The starting design is a 63-residue, three-helix minibinder that lays its first helix along the target, the anaerobic nitrite reductase Glb1-1 from fabids. Nothing here was measured: both the structures and the effects on binding are computed predictions.

Target sequence: MGTLDTKGFTEEQEALVVKSWNAMKKNSAELGLKLFLKIFEIAPSAQKLFSFLKDSKVPLEKNTKLKPHAMSVFLMTCESAVQLRKSGKVTVRESSLKKLGANHFKYGVVDEHFEVTKFALLETIKEAVPEMWSPAMKNAWGEAYDQLVNAIKSEMKPSS

Starting design: NSNSEEDKFAKAFFFFMMSLYILAGMMSKEEIRKIGREMIRENFPDDAEELIRDLEEMLEDYQ

The predicted pose of the binder on its target:
């Protein structure tokens, strides 16, 4: 199916995701850094993408070169997931989504990349809004993230 | 050999990051291009031409 399957995401789950995202959004820089710290802890090889970290004398959580990337990833992951749930479809053209999928197939993006980020994301959200955290919140964010990733995974095949 | 596997992981993670920027639709094509090309040249200088070509292909139909 080229479109998203919404049967696994209830109106209650959508409300949980939207409310918690609204509470976290303005802290995306700090939360993004926490997200990346968790990703690097689980998958140290991801640090190679940020070669400036090799010679840095500043702790990761205070690195001003890392912060914009970390903020952007957290903000855009969460916003993408929320918008997908509200509209029922990804915001990009089908042809653009196909190119994302073909690229991920070529570069061998596998469940490990998606699952490391998922675990780090859920732990970051848990720590960010502990008063809202519950099995229902964990499930809601996990399913929102999975739907976003499944849009890419459904197009992972050789480009013609 | 372990450096080759770290390179593969980092390249895959890079393109996953770029895909998140694309899916969010919060940045212009030129902004994503600038960030991505800078990261490629800084972190993968020996493979930059191929990676930049693939980044441009990902962005081709982005609005």
């Amino acid at each position: 199916m080229g479109t998203l399957d919404t049967k696994g995401f209830t109106e209650e789950q959508e409300a949980l995701v939207v409310k918690s995202w609204n509470a976290m959004k303005k802290n995306s820089a700090e939360l993004g850094l926490k997200l990346f710290l968790k990703i690097f802890e689980i998958a140290p090889s991801a640090q190679k993408l940020f070669s400036f970290l090799k010679d840095s004398k500043v702790p990761l959580e205070k690195n001003t070169k890392l912060k914009p990337h970390a903020m952007s990833v957290f903000l855009m992951t969460c916003e993408s997931a929320v918008q997908l749930r509200k509209s029922g479809k990804v915001t990009v053209r089908e042809s653009s989504l196909k190119k994302l999928g073909a690229n991920h197939f070529k570069y061998g993006v596998v469940d490990e990349h998606f699952e490391v980020t998922k675990f780090a994301l859920l732990e970051t959200i848990k720590e960010a809004v502990p008063e809202m955290w519950s099995p229902a919140m964990k499930n809601a964010w996990g399913e929102a993230y999975d739907q976003l990733v499944n849009a890419i995974k459904s197009e992972m095949k050789p480009s013609s | 050999n372990s450096n080759s596997e770290e390179d593969k992981f980092a390249k895959a993670f890079f393109f996953f990051m770029m895909s998140l920027y694309i899916l969010a639709g919060m940045m212009s094509k030129e902004e994503i291009r600038k960030i991505g090309r800078e990261m490629i040249r800084e972190n993968f200088p020996d493979d930059a031409e191929e990676l930049i070509r693939d980044l441009e292909e990902m962005l081709e139909d982005y609005q």

The first helix presents mostly hydrophobic side chains, from Phe9 near the target's His113 to Tyr21 on the target's Met76. The second helix touches the target around Leu49, while acidic residues in and after the third pair with the target's Lys99 and Lys106. Below, every changed residue belongs to the binder, and its contact partners belong to the target.

The first trial changes Phe9 to Tyr and Ala10 to Leu. Phe9 rests against Ala43, Ser45, Ala46, Glu112 and His113, and Ala10 against Lys48. The result is a predicted loss. Tyr9 leaves Ser45 and Ala46, Leu10 meets Ser45 and Leu49, and the binder's Asp7 loses its salt bridge to Lys48. The added bulk may displace this end of the helix.

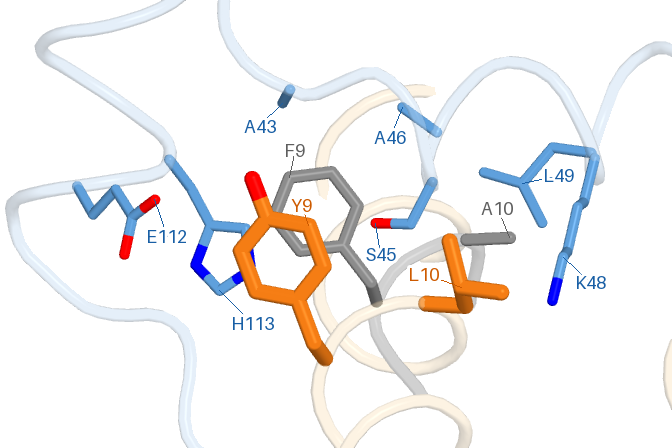
Phe9 to Tyr and Ala10 to Leu near Ser45, Lys48 and His113, with old side chains gray, new ones orange and target residues blue. Dashes in these pictures mark polar contacts in a single prediction; only those that persist from model to model count as bonds in the text.

Trial 2 changes Phe9 to Trp, Phe16 to His and Ala24 to Ser. Phe9 sits as described, Phe16 touches Phe114 and Thr117, and Ala24 contacts Met76 and Ser80. Together they are predicted to boost binding, and this becomes the best design so far. Trp9 keeps the old contacts and adds hydrogen bonds to Glu112 and His113, His16 bonds to His104 and Tyr145, and Ser24 sits as alanine did. Rings that both pack and hydrogen-bond may suit these partly polar sites, though neither change is tested alone.

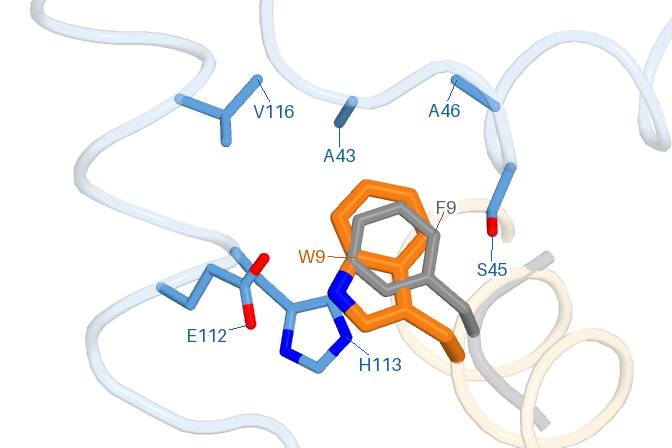
Phe9 to Trp among the target's Ala43, Ser45, Glu112 and His113.

Trial 3 shortens Glu6, which leans on Lys48, to Asp. Predicted binding is about the same, and the change is dropped. Asp6 still reaches Lys48 and hydrogen-bonds to Ser45, so either acid seems acceptable.

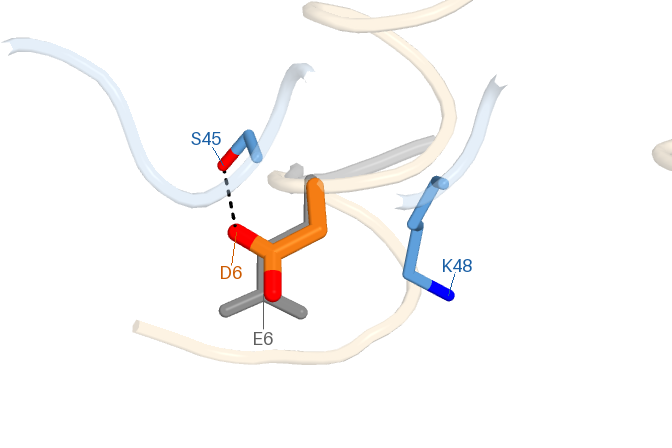
Glu6 to Asp beside the target's Ser45 and Lys48.

In trial 4, Asn3 goes to Gln, Ser24 to Val and Asp61 to Glu. Asn3 grazes Lys48, Ser24 contacts Met76 and Ser80, and Asp61 hydrogen-bonds to Ser95 while touching Ser96 and Lys99. A large predicted loss follows. Gln3 stays marginal, but Val24 loses the backbone bond to Ser80 and Glu61 the bond to Ser95. Branched valine may crowd its site, or glutamate may be too long.

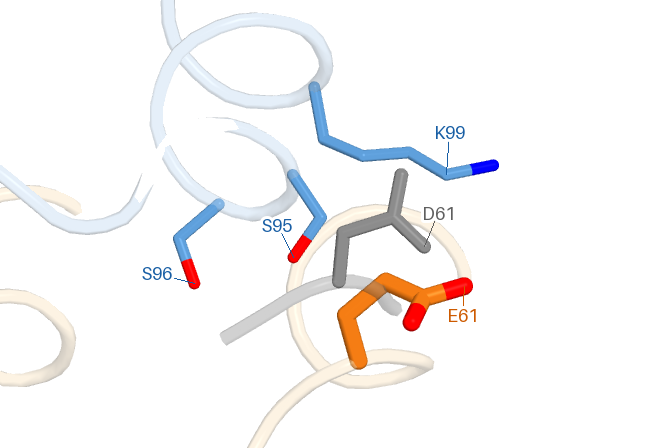
Asp61 to Glu near the target's Ser95, Ser96 and Lys99.

Trial 5 changes Leu51, which lies against Tyr107 from the third helix, to Met. By the model, this design is more likely to bind, and it is carried forward. Met51 has the same partner, so the contacts do not explain the gain, though a flexible, unbranched chain may fit the ring better.

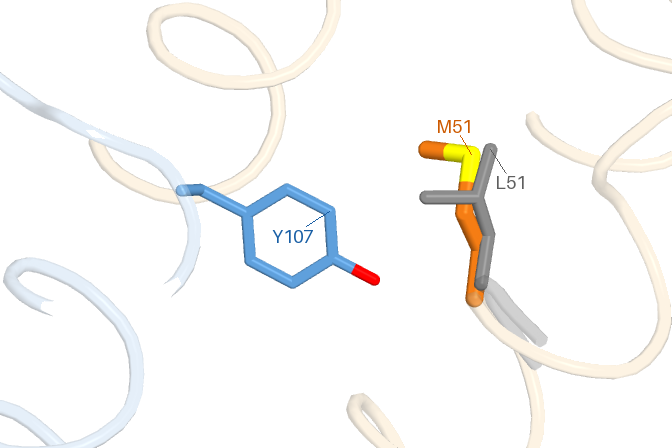
Leu51 to Met against the target's Tyr107.

Trial 6 changes Tyr21, lying across Ser72, Val73 and Met76, to Leu. This is predicted to diminish binding. Leu21 keeps Ser72 and Met76 but misses Val73, suggesting that the broad ring covers this surface better.

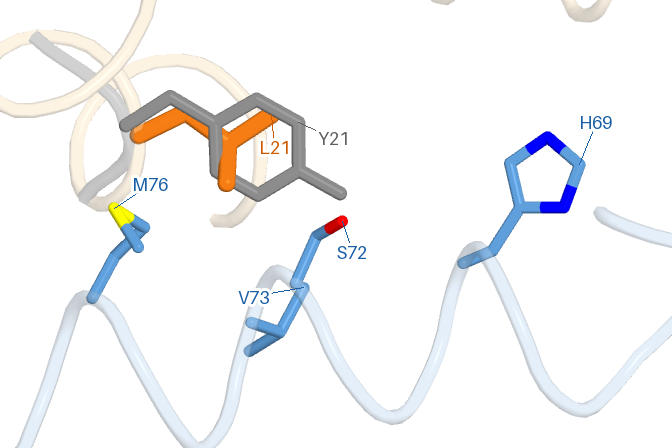
Tyr21 to Leu by the target's Ser72, Val73 and Met76.

Trial 7 pairs Phe15 to His with Met17 to Leu. Phe15 touches Asn103 and Tyr107, and Met17 reaches Phe36, Leu49 and Val73. The design is much less likely to bind, by the model. His15 retains its neighbors, whereas Leu17 trades methionine's partners for Phe50. Leucine's shorter reach could be responsible, as could the more polar ring at 15.

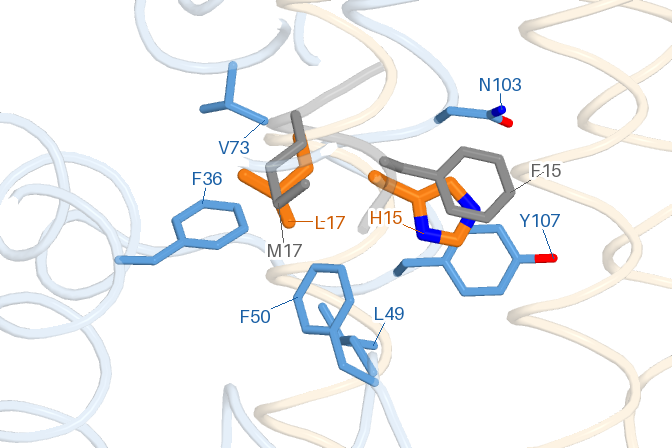
Phe15 to His and Met17 to Leu, with the target's Phe36, Leu49, Phe50, Val73 and Tyr107.

Trial 8 changes Ser24, on Met76 and Ser80, to Ala, and Glu38, which has no lasting target contact, to Gln. The prediction hardly moves, and neither is kept. Ala24 preserves the bond to Ser80, which comes from the backbone and needs no hydroxyl. Gln38 stays out of the interface.

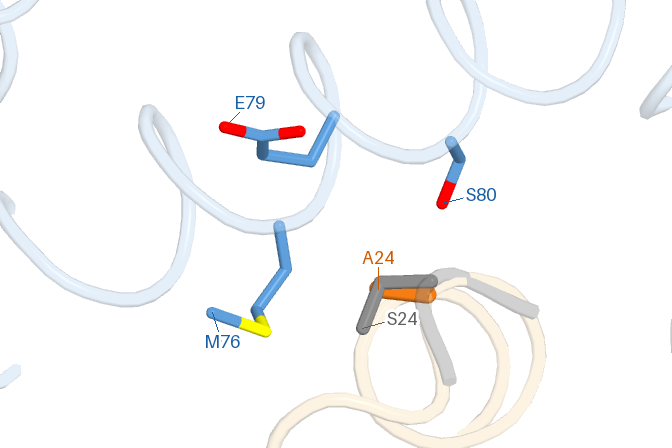
Ser24 to Ala beside the target's Met76, Glu79 and Ser80.

Trial 9 changes Glu5 to Pro and Phe13 to Met. Glu5 lies outside the interface, while Phe13 touches Ile39, Ala46, Leu49 and His113. The pair brings a predicted gain and becomes the best design so far. Pro5 makes no steady contact, and Met13 keeps only Leu49 and His113. Further along, the binder's His16 now presses on His104, its Leu20 reaches Tyr145, and its Tyr21 hydrogen-bonds to Ser72. Slimmer methionine may let the helix settle, and proline may steady the helix's start.

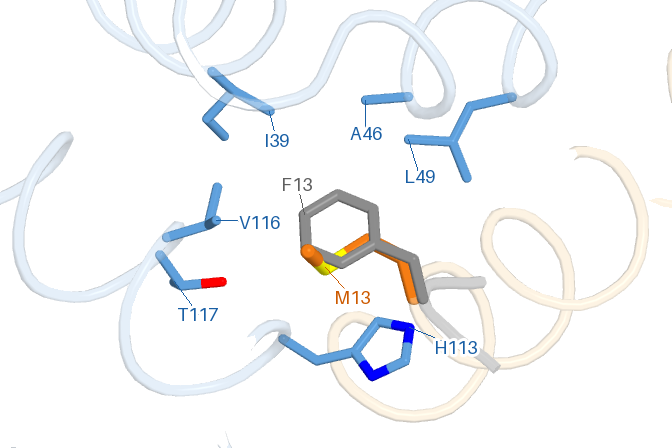
Phe13 to Met among the target's Ile39, Ala46, Leu49 and His113.

In trial 10, Phe15, on Asn103 and Tyr107, goes to Leu, and Leu20, on Thr77 and Tyr145, goes to Glu. Predicted binding falls sharply. Leu15 keeps its partners and adds His104, but Glu20 abandons its own for Met76. Burying a charge is costly, which makes Glu20 a plausible cause, though the lost ring at 15 may also matter.

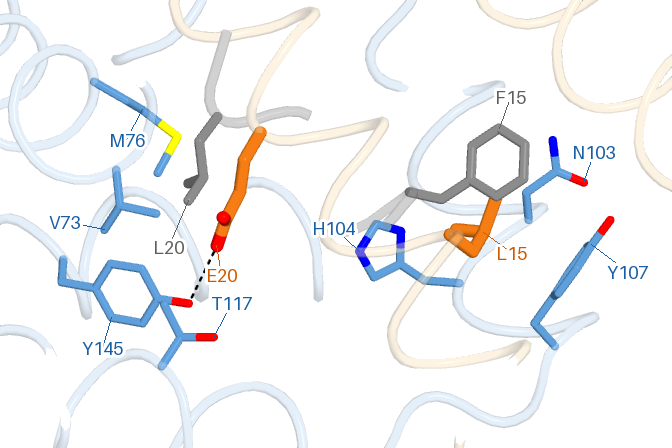
Phe15 to Leu and Leu20 to Glu, with the target's Met76, Asn103, Tyr107 and Tyr145.

Trial 11 tests Ser24 to Ala alone, with the serine now against Glu79 and Ser80. There is no appreciable predicted change, and serine stays. Alanine touches the same residues, so the hydroxyl appears dispensable.

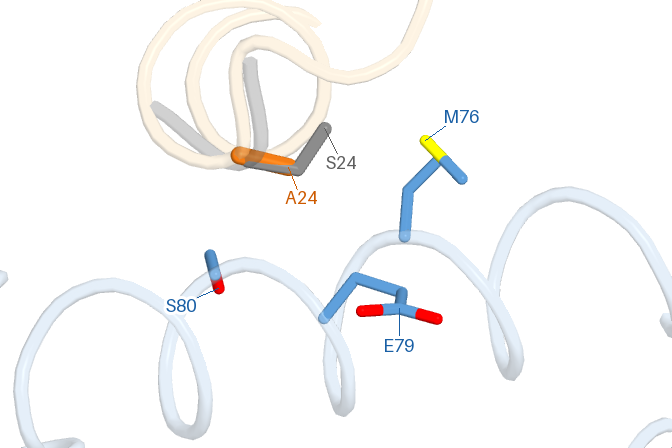
Ser24 to Ala next to the target's Glu79 and Ser80.

Trial 12 changes Met13, on Leu49 and His113, back to Phe, and Met27, on Met76, to Ile. The model finds this design less likely to bind. Ile27 still touches Met76, and Phe13 regains Ile39 and Ala46, but the contacts that the binder's His16, Leu20 and Tyr21 gained in trial 9 disappear. This fits the idea that a ring at 13 hinders seating further along, without excluding a cost from Ile27.

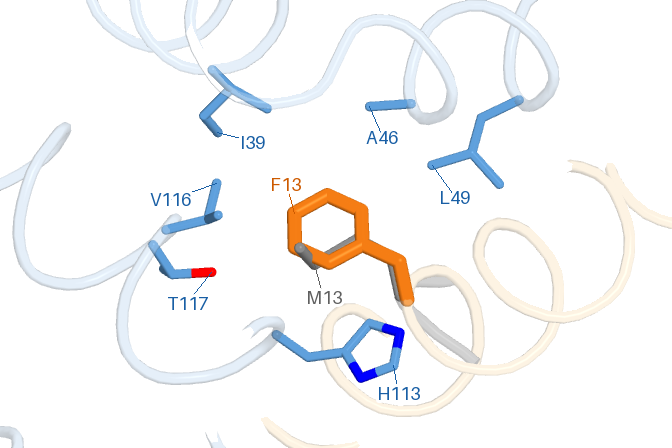
Met13 to Phe among the target's Ile39, Ala46, Leu49 and His113.

Trial 13 changes Tyr21 to Phe, Met27 to Leu and Glu50 to Asp. Tyr21 hydrogen-bonds to Ser72 and the Val73 backbone, Met27 touches Met76, and Glu50 forms a salt bridge with Lys106. The predicted loss is large. Phe21, lacking the hydroxyl, moves to His69 and Ala70, Leu27 loses steady contact, and the shorter Asp50 gives up the bridge. Any of these could contribute.

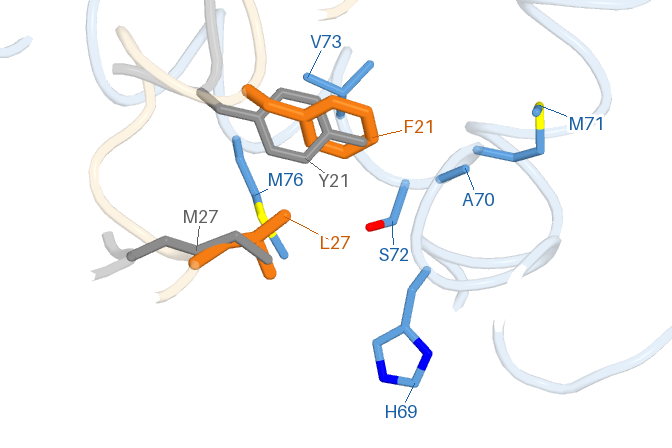
Tyr21 to Phe and Met27 to Leu near the target's His69, Ala70, Ser72 and Met76.

Trial 14 returns both Trp9 and Met13 to Phe. Trp9 hydrogen-bonds to Glu112 and His113, and Met13 touches Leu49 and His113. The changes are predicted to diminish binding. Phe9 keeps the packing but loses the hydrogen bonds. With Phe13 present, the binder's His16 again stops pressing on His104, and its Leu20 leaves Tyr145. Both effects may count.

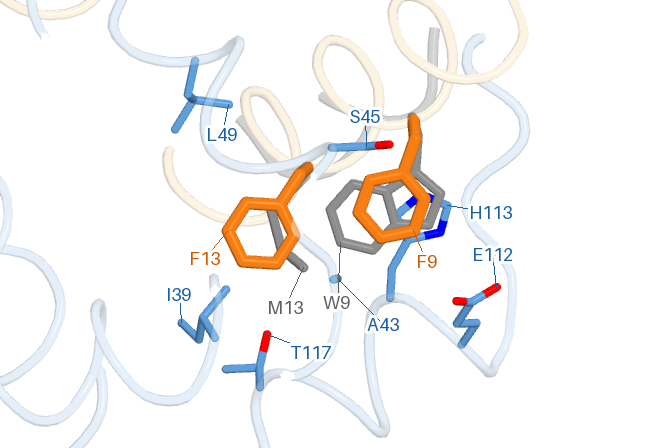
Trp9 to Phe and Met13 to Phe, with the target's Ile39, Leu49, Glu112 and His113.

Trial 15 combines Trp9 to Phe with Tyr21 to Pro, replacing the rings bonded to Glu112 and His113 and to Ser72 and Val73, respectively. By the model, binding becomes far less likely. Those hydrogen bonds vanish, and Pro21 touches only Met76. Proline this far into a helix probably also distorts it.

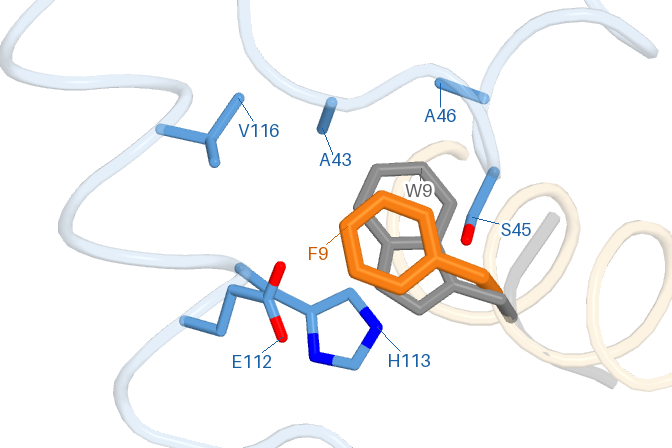
Trp9 to Phe among the target's Ala43, Ser45, Glu112 and His113.

Trial 16 changes Ala12 to Asp, Phe14 to Tyr and Tyr21 to Phe. Ala12 nestles against Tyr107, Val109 and His113, Phe14 just brushes Leu49, and Tyr21 holds Ser72, Val73 and Met76. The outcome is a large predicted loss. The model cannot place this binder reliably, so its contacts are unknown. A charge in alanine's snug site and the missing hydroxyl at 21 are both possible causes.

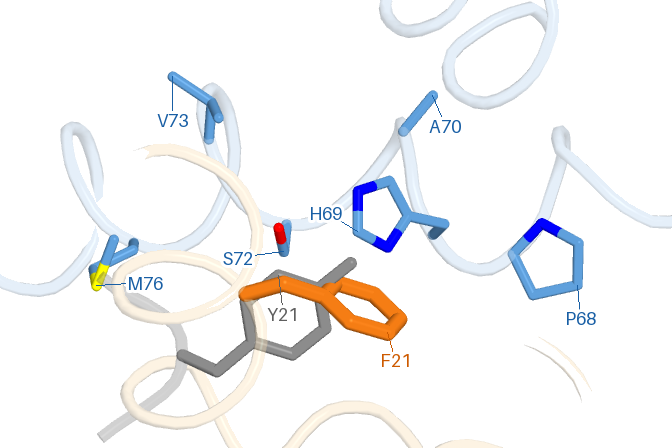
Tyr21 to Phe near the target's His69, Ser72, Val73 and Met76.

The best design overall comes from trial 9 and carries Pro5, Trp9, Met13, His16, Ser24 and Met51. It has a confidently modelled interface and is predicted to be far more likely to bind than the start.

Final design: NSNSPEDKWAKAMFFHMMSLYILSGMMSKEEIRKIGREMIRENFPDDAEEMIRDLEEMLEDYQ

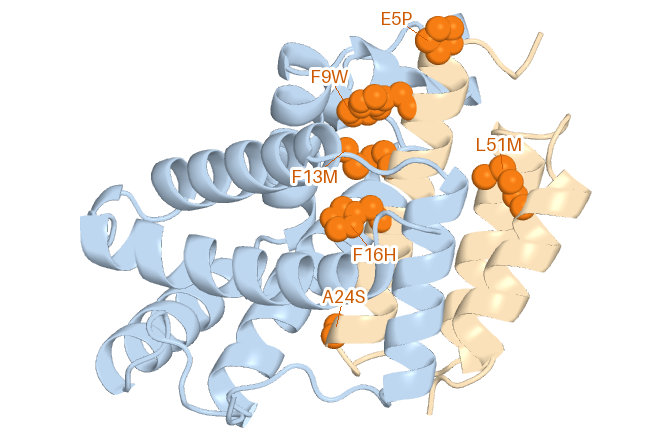
The final complex, with the target pale blue, the binder pale orange and side chains that differ from the start as orange spheres.

Against this target, the predictions favor a first helix that combines hydrophobic packing with hydrogen-bonding rings: Trp9 at the target's Glu112 and His113, His16 at its His104 and Tyr145, and Tyr21 at its Ser72 and Val73. Around these, they favor flexible methionines at binder positions 13 and 17, Phe15 and Met51 against the target's Tyr107, hydrophobic Leu20, and small residues at 12 and 24. The binder's Asp7, Glu50 and Asp61 supply polar contacts to the target's Lys48, Lys106 and Ser95.

The predictions argue against replacing Tyr21 and, less directly, against Phe at 13, acids at 12 or 20, valine at 24 and changing the length of the acids at 50 or 61. Only Met51 and the preference for Tyr over Leu at 21 are established by single changes; the other preferences are inferred from changes made together.